The binder covered a mostly helical surface of the antitoxin SocA-like Panacea domain-containing protein. Valines, alanines, a methionine and a tryptophan gave this patch a nonpolar character, while a short loop and a few charged side chains supplied polar groups. The binder was a helical miniprotein of 74 residues.

Target sequence: MLSVRFDSEKAIEAILYVASTTPISDIYHVGKILYFADRLHLERYGRLITGDNYLAMKDGPVAENVYDIIKIARGDGRFIPNGCDVDVIRSSLSVEGSNGNHQVRALRNFDEDVFSDSDIDCINEAIEKYGNLSFKEIRDISHDSVWMAADQNGEIPLEVIAASCKDGDKLVAYLNFSE

Starting binder sequence: MTKKEEKQKAGAEYSKEFDRLVAEYVEAYRSGEASPEELLRLKEQTRFALLWMKYLGVPTKVENVDEYLEKLTA

Co-folded model of the target and the binder:
Amino acid sequence: MLSVRFDSEKAIEAILYVASTTPISDIYHVGKILYFADRLHLERYGRLITGDNYLAMKDGPVAENVYDIIKIARGDGRFIPNGCDVDVIRSSLSVEGSNGNHQVRALRNFDEDVFSDSDIDCINEAIEKYGNLSFKEIRDISHDSVWMAADQNGEIPLEVIAASCKDGDKLVAYLNFSE
Amino acid sequence: MTKKEEKQKAGAEYSKEFDRLVAEYVEAYRSGEASPEELLRLKEQTRFALLWMKYLGVPTKVENVDEYLEKLTA
Repeated sequence: MLSVRFDSEKAIEAILYVASTTPISDIYHVGKILYFADRLHLERYGRLITGDNYLAMKDGPVAENVYDIIKIARGDGRFIPNGCDVDVIRSSLSVEGSNGNHQVRALRNFDEDVFSDSDIDCINEAIEKYGNLSFKEIRDISHDSVWMAADQNGEIPLEVIAASCKDGDKLVAYLNFSE
Repeated sequence: MTKKEEKQKAGAEYSKEFDRLVAEYVEAYRSGEASPEELLRLKEQTRFALLWMKYLGVPTKVENVDEYLEKLTA
């Protein structure tokens, strides 16, 4: 059984970096950029960047803990991810706008020391590939076999995400040494 | 098309790919001309197809690709 631990401190810094770097920084783009960065990093280096869980939501996979962090910053979060401090979140980022146009804004510089070079490379590549795409374009791309395999609003097993990567059966075998 | 219908259609495509890969492996094996690397690549591709059949809910009696291919080439 694969086991991944969420790194809340790194996740906050990842949100700050993406929000301050991507050309479109609404909640949807920030979340999807991190999803695609995680897929790239898993494919190339065998691990997720922040260790998040992904849910098969209506408009594609959603990073569960990242989204909870953003909701806390927005003022409507009910669930505090493990290791998170509400005051730290609200002093680090804000969510501006209304009626489906919610922009994530970094309130401070991100701390690059929490990232490896590979983390930043994958995030930058995801921004380059997806950062200027429309909501519909990203949604259509993200409605792939990974999303299809999970129940609606259900967790997407890491094994399924890994299976979608280049040489996915080898990656799954590598990651699933306990079975 | 609904999410359930998309899942079912994608699963059917992987099922067709699985059958094609099995046939290709058996032919390559029996020819005696395929390299060990080519046979391994076909086997890996077959495992990948079965994995996605499983995740997409395609019923199958195949539990292990290596054993299945070995049986077909014995």

At the start, the binder's first helix met the target from Trp147 to Ala150. Its second helix reached part of that stretch, along with target Ser145, Val146 and several residues from Glu159 to Lys170. Each trial made one or more swaps in the current lead, the best binder up to that point. However plausible, the structures and binding effects described here were only predicted, never measured.

## Trial 1: Trp52 to Lys and Tyr55 to Asp

Both swaps lay in the binder's second helix. Trp52 had rested against target Ser145, Val146, Val160, Ala163 and Ser164, with a hydrogen bond to the Ala163 backbone. Tyr55 had hydrogen-bonded to target Glu159 and touched Val160 and Ala163.

The variant scored below the starting design, and its position on the target was uncertain. Putting charges against a largely nonpolar surface was probably unfavorable, though the effects of the two swaps could not be separated.

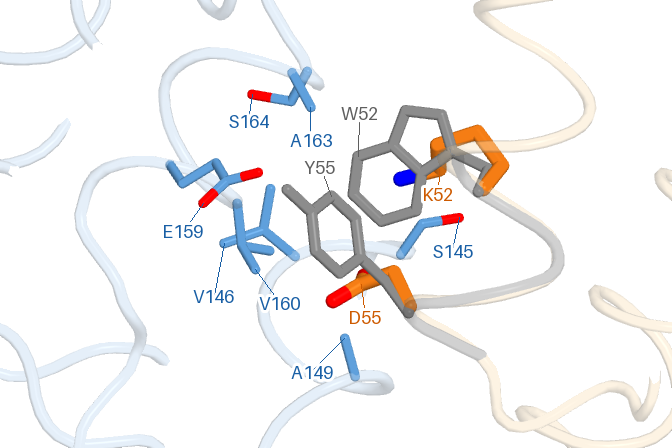
Trp52 to Lys and Tyr55 to Asp, overlaid on the earlier pose near target Val146, Glu159, Val160 and Ala163, with old side chains gray, new ones orange and target residues blue. The close-ups each come from a single predicted structure, whose polar contacts are dashed; the text follows the consensus of the predictions, so the two can differ.

## Trial 2: Phe48 to Val and Leu51 to Tyr

In the same helix, Phe48 had lain against target Gly168 and Asp169, while Leu51 had only grazed target Glu159, Ala163 and Val172.

Computed binding went down, so the starting design remained the current lead. No reliable arrangement of the complex emerged. The bulkier tyrosine may have crowded the interface, or valine may have suited the helix poorly.

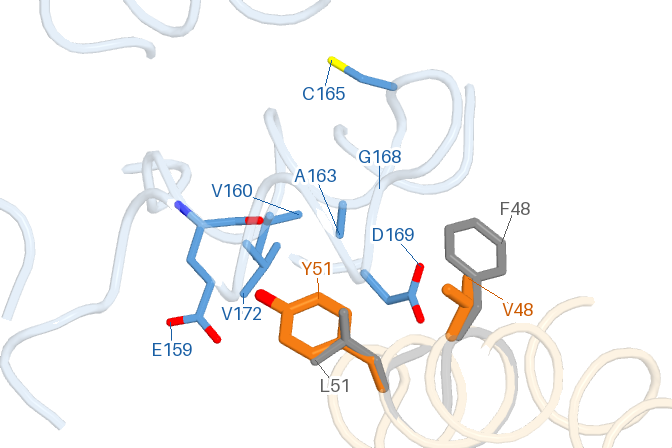
Phe48 to Val and Leu51 to Tyr, overlaid on the earlier pose near target Ala163, Gly168, Asp169 and Val172.

## Trial 3: Lys3 to Ala

Near the beginning of the binder's first helix, Lys3 had leaned on target Trp147 and hydrogen-bonded to the backbone of Trp147 and Ala150.

The predicted effect was negative, and the variant could not be placed with confidence. Alanine's side chain is short and donates no hydrogen bonds, so it presumably gave up this hold on the target backbone.

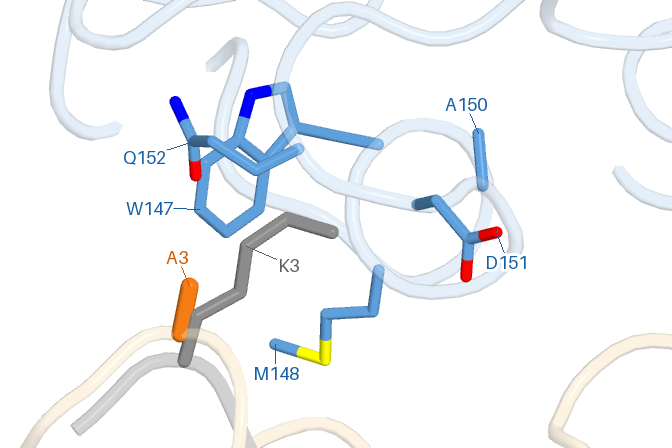
Lys3 to Ala, beside target Trp147, Met148 and Ala150.

## Trial 4: Phe48 to Thr and Tyr55 to Leu

These swaps removed two aromatic rings from the second helix. Phe48 had contacted target Gly168 and Asp169, and Tyr55 had contacted target Glu159, Val160 and Ala163.

The pair was superior by the score, and the variant became the current lead. Thr48 only brushed target Asp169, while Leu55 sat against target Val160 with no hydrogen bond to Glu159. These sparser contacts did not explain the gain, and this trial could credit neither swap alone.

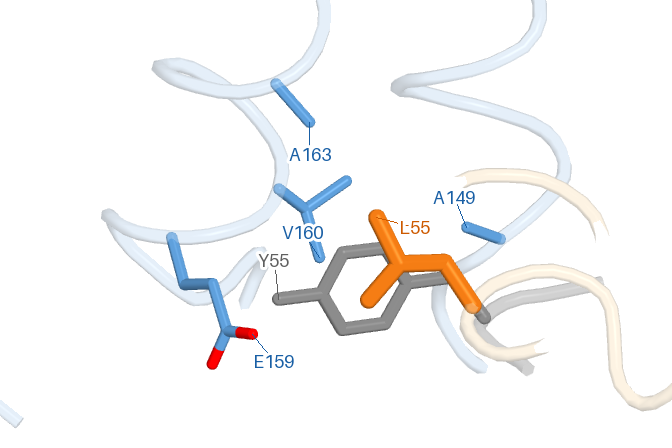
Tyr55 to Leu, beside target Glu159, Val160 and Ala163.

## Trial 5: Leu55 to Glu

The newly installed Leu55, which had made a nonpolar contact with target Val160, was exchanged for an acidic residue.

Computed binding went down sharply, and leucine stayed. The variant had no dependable pose. A carboxylate here would probably have been costly to bury against Val160 and repelled by the target's nearby Glu159.

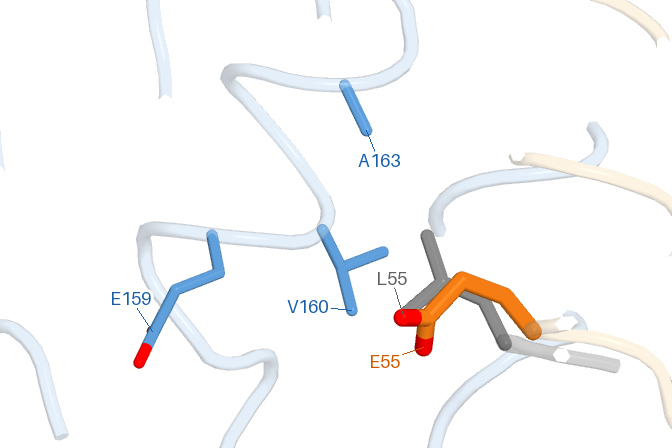
Leu55 to Glu, with target Glu159, Val160 and Ala163.

## Trial 6: Lys3 to Gln

In the current lead, Lys3 had hydrogen-bonded to the target backbone at Trp147, Met148 and Ala150, and had lain against Trp147 and Gln152.

The glutamine variant scored below the current lead. It kept these contacts except for the bond to Met148. A neutral amide probably attracted the backbone carbonyl oxygens less than lysine's charged amino group did.

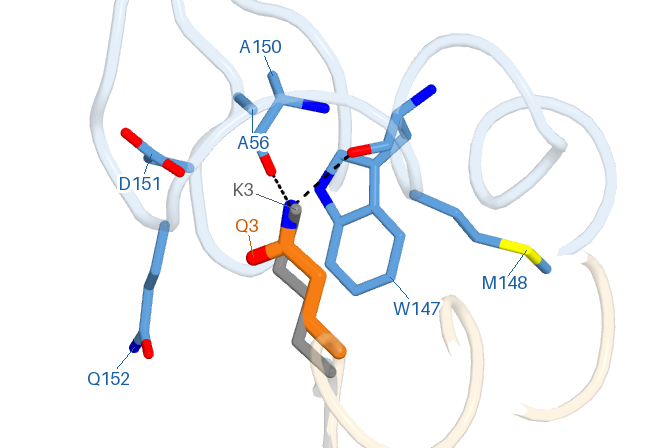
Lys3 to Gln, with target Trp147, Met148, Ala150 and Gln152.

## Trial 7: Tyr14 to Ile

Tyr14, farther along the binder's first helix, had made only a glancing contact with target Ser145.

By the score, isoleucine was inferior, and it was not kept. Ile14 had no lasting contact with the target, and binder Leu56 lost its contact with target Met148. The tyrosine may therefore have helped indirectly, by holding other interface side chains in position.

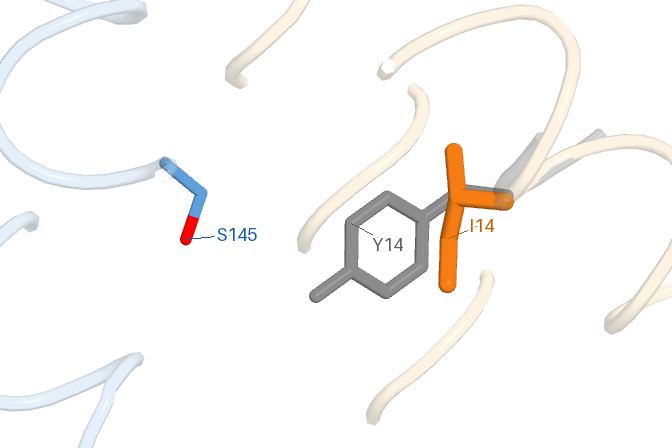
Tyr14 to Ile, near target Ser145.

## Trial 8: Glu44 to Ser

Glu44, in the binder's second helix, had formed a salt bridge with target Lys170.

Computed binding went up, and Ser44 was carried forward. It hydrogen-bonded to target Asp169, which binder Arg47 now also touched. In the first helix, Lys3 traded its hydrogen bond to target Met148 for a packing contact, and Lys7 lost its hold on target Ala149. A small neutral donor probably suited the surroundings of Asp169 better than another negative charge, even at the price of a salt bridge.

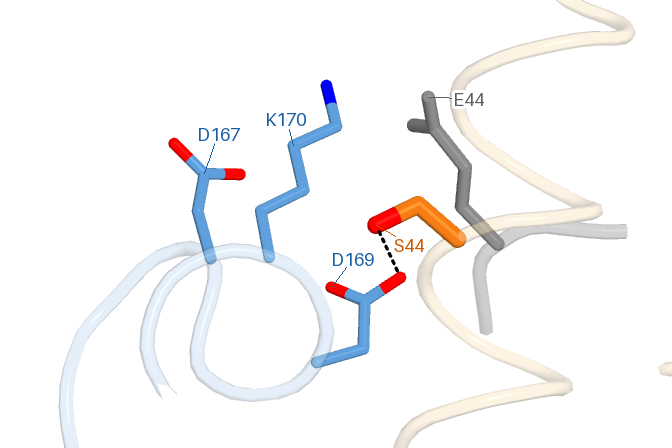
Glu44 to Ser, with target Asp167, Asp169 and Lys170.

## Trial 9: Glu6 to Gln

Glu6 of the first helix had rested against target Met148. The swap removed its charge while preserving its size.

The variant scored above the current lead and replaced it. Gln6 touched the same methionine, so the contacts offered no explanation. One possibility was that an amide cost less than a carboxylate to shield partly from water.

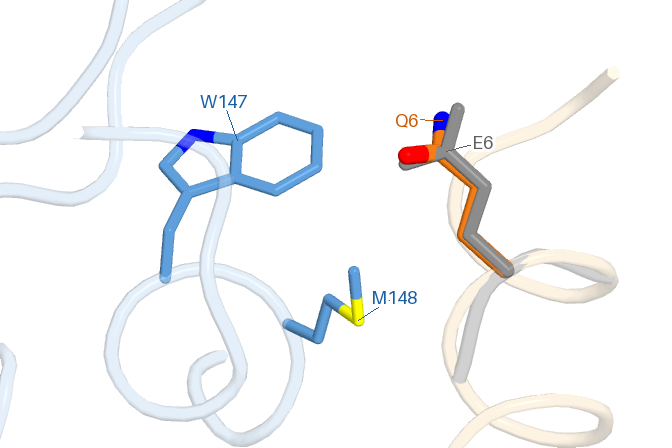
Glu6 to Gln, beside target Trp147 and Met148.

## Trial 10: Thr73 to Ser

Thr73, in the third helix near the binder's end, had made no persistent contact with the target.

Computed binding was essentially unchanged, and the current lead kept threonine. Serine did not engage the target either, so the missing methyl group probably mattered little at this distance.

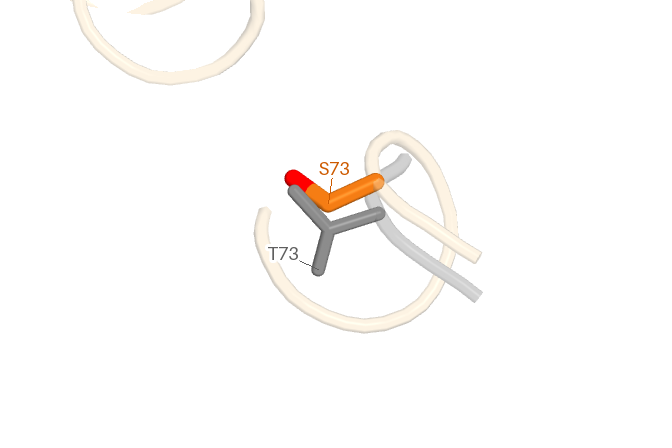
Thr73 to Ser, with no target residue near enough to be shown.

## Trial 11: Lys3 to Phe

By this stage Lys3 lay against target Trp147, Met148 and Gln152, with hydrogen bonds to Gln152 and to the backbone of Trp147 and Ala150. An aromatic ring took its place.

The predicted effect was strongly negative, and no trustworthy pose was found. The ring could supply none of lysine's hydrogen bonds and may also have been too broad for the site.

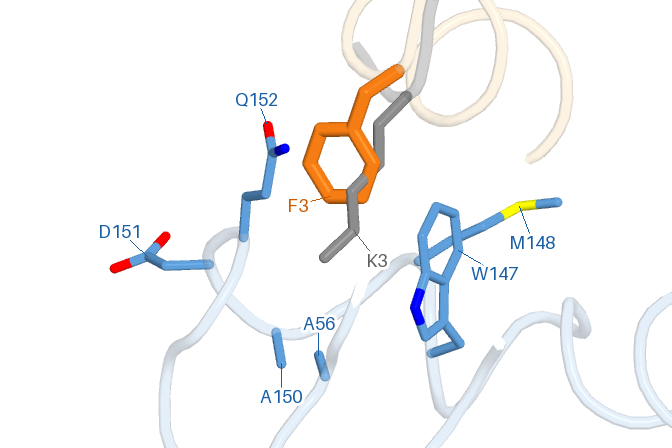
Lys3 to Phe, with target Trp147, Ala150 and Gln152.

## Trial 12: Lys3 to Ile and Arg47 to His

Lys3 had tied the first helix to the target segment from Trp147 to Gln152. Arg47, in the second helix, had lain against target Asp169 and formed a salt bridge with it.

This variant scored far below the current lead, and its placement was unresolved. Each swap took a positive charge away from a likely oxygen partner, so either or both could have caused the drop.

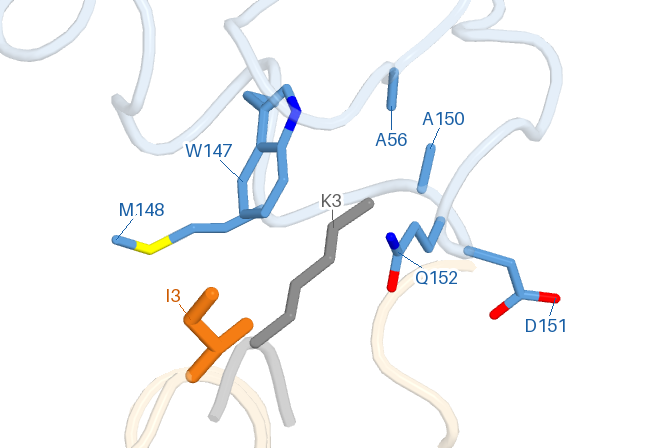
Lys3 to Ile, near target Trp147, Ala150 and Gln152.

## Trial 13: Trp52 to Ile

Binder Trp52 had spanned target Ser145 and Val146 on one side and Val160, Ala163 and Ser164 on the other, hydrogen-bonding to the Ala163 backbone.

Computed binding went down steeply, and the complex had no well-defined arrangement. Nonpolar character alone was apparently insufficient, since isoleucine lacked both the broad face of the indole ring and its NH donor.

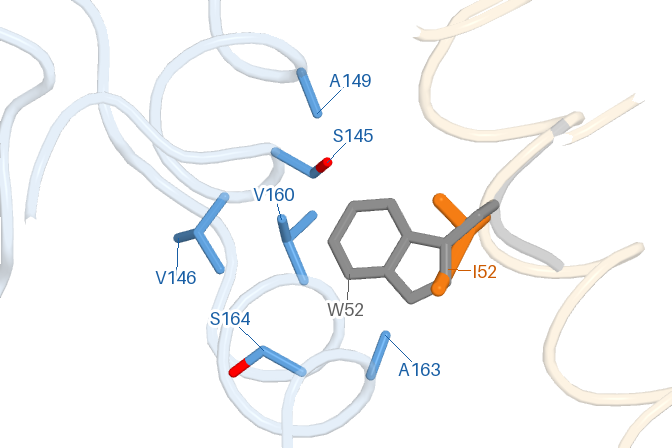
Trp52 to Ile, overlaid on the earlier pose among target Ser145, Val146, Val160, Ala163 and Ser164.

## Trial 14: Lys7 to Phe

Lys7, a helical turn beyond Lys3 in the binder, had lain alongside target Met148.

Phenylalanine was far inferior by the score, and left the binder's position in doubt. Aromatic rings often pair well with methionine, so the old contact did not explain the loss. A rigid ring may have failed to fit where a slender, flexible chain had.

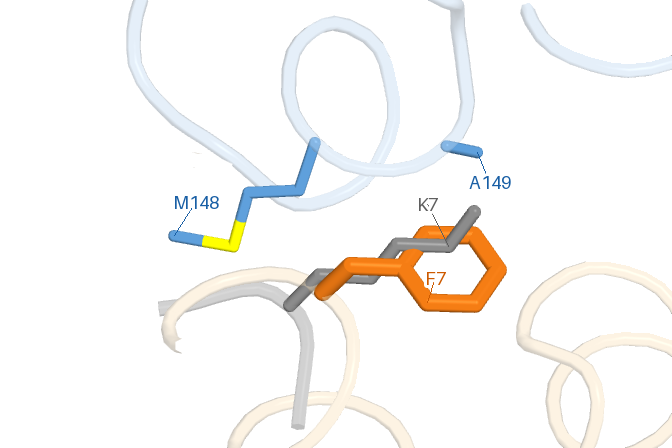
Lys7 to Phe, beside target Met148 and Ala149.

## Trial 15: Lys3 to Val

A short, branched side chain replaced the lysine that had reached target Gln152 and the backbone of Trp147 and Ala150.

The swap had a large negative predicted effect, with no reliable pose. Valine probably lacked both the reach and the polar tip that this site favored.

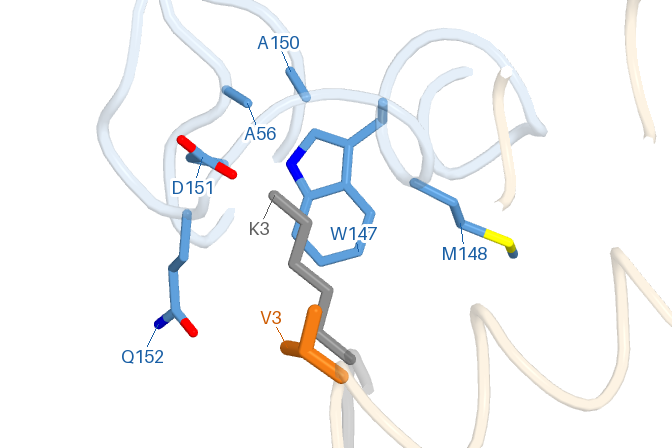
Lys3 to Val, with target Trp147, Ala150 and Gln152.

## Trial 16: Lys3 to Met

Lys3 had both packed against and hydrogen-bonded to the target around Trp147 and Gln152. Methionine offered a similarly long, unbranched chain without the amino group.

The variant scored far below the current lead, so lysine stayed. Met3 touched target Trp147, Asp151 and Gln152 but formed no hydrogen bonds. Together with the other swaps here, this suggested that lysine's charged tip mattered more than its shape.

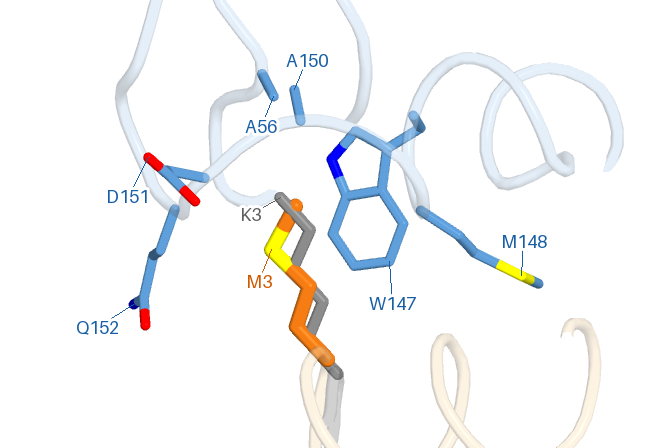
Lys3 to Met, with target Trp147, Asp151 and Gln152.

## Trial 17: Leu55 to Tyr

Binder Leu55 had touched target Val160. The swap returned this position to its starting residue, now alongside Gln6, Ser44 and Thr48.

Computed binding went up, making this variant the current lead. Tyr55 hydrogen-bonded to target Glu159 and lay across Glu159, Val160 and Ala163, while binder Leu51 exchanged a contact with target Ala163 for one with Asp169. Tyrosine probably gained by covering the nonpolar patch while giving the glutamate a partner. This hinted that the gain in trial 4 had come from Phe48 to Thr, although that swap was never tried alone.

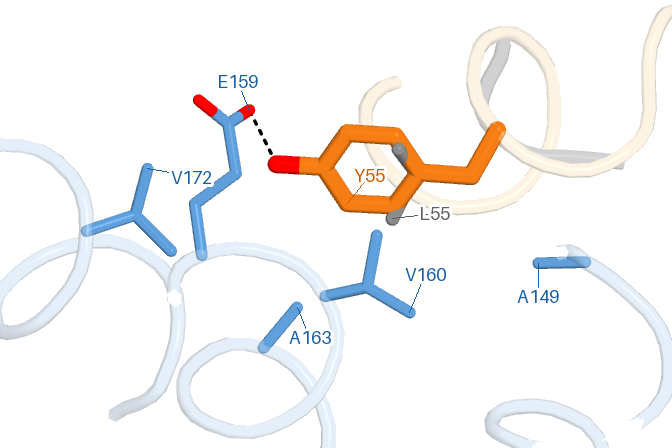
Leu55 to Tyr, with target Glu159, Val160 and Ala163.

## What the predictions favored

The design from trial 17 was the best overall and scored far above the start. It carried Glu6 to Gln, Glu44 to Ser and Phe48 to Thr.

Final binder sequence: MTKKEQKQKAGAEYSKEFDRLVAEYVEAYRSGEASPEELLRLKSQTRTALLWMKYLGVPTKVENVDEYLEKLTA

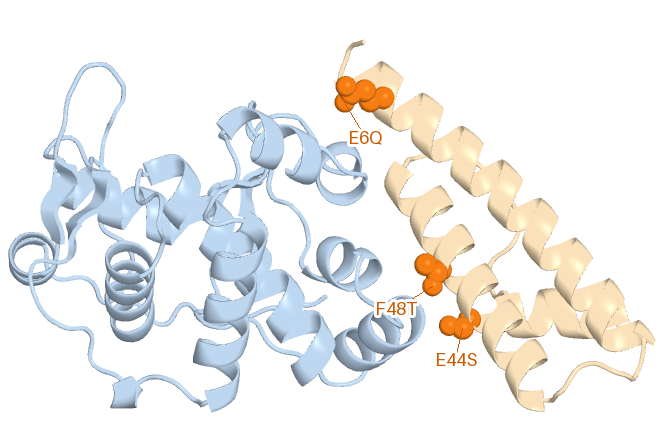
The whole final complex, with the target pale blue, the binder pale orange and side chains that differ from the start as orange spheres.

On the binder's first helix, the predictions favored a long, positively charged donor at position 3, where lysine reached the backbone of target Trp147 and Ala150. Beside target Met148, they preferred neutral glutamine to glutamate at position 6 and flexible lysine to phenylalanine at position 7. Tyr14 was preferred to isoleucine despite its marginal contact.

On the second helix, they favored large aromatic side chains that could also donate hydrogen bonds: Trp52 over target Val146, Val160 and Ala163, and Tyr55 beside target Glu159. Binder Leu51 and Leu56 added packing around them. Near target Asp169, the favored combination was a small polar Ser44, a positive Arg47 and Thr48, though only the serine was tested on its own.

The predictions argued against nonpolar residues at position 3, smaller replacements for Trp52, and acidic side chains at positions 44 and 55, where the target already presented negative charges of its own.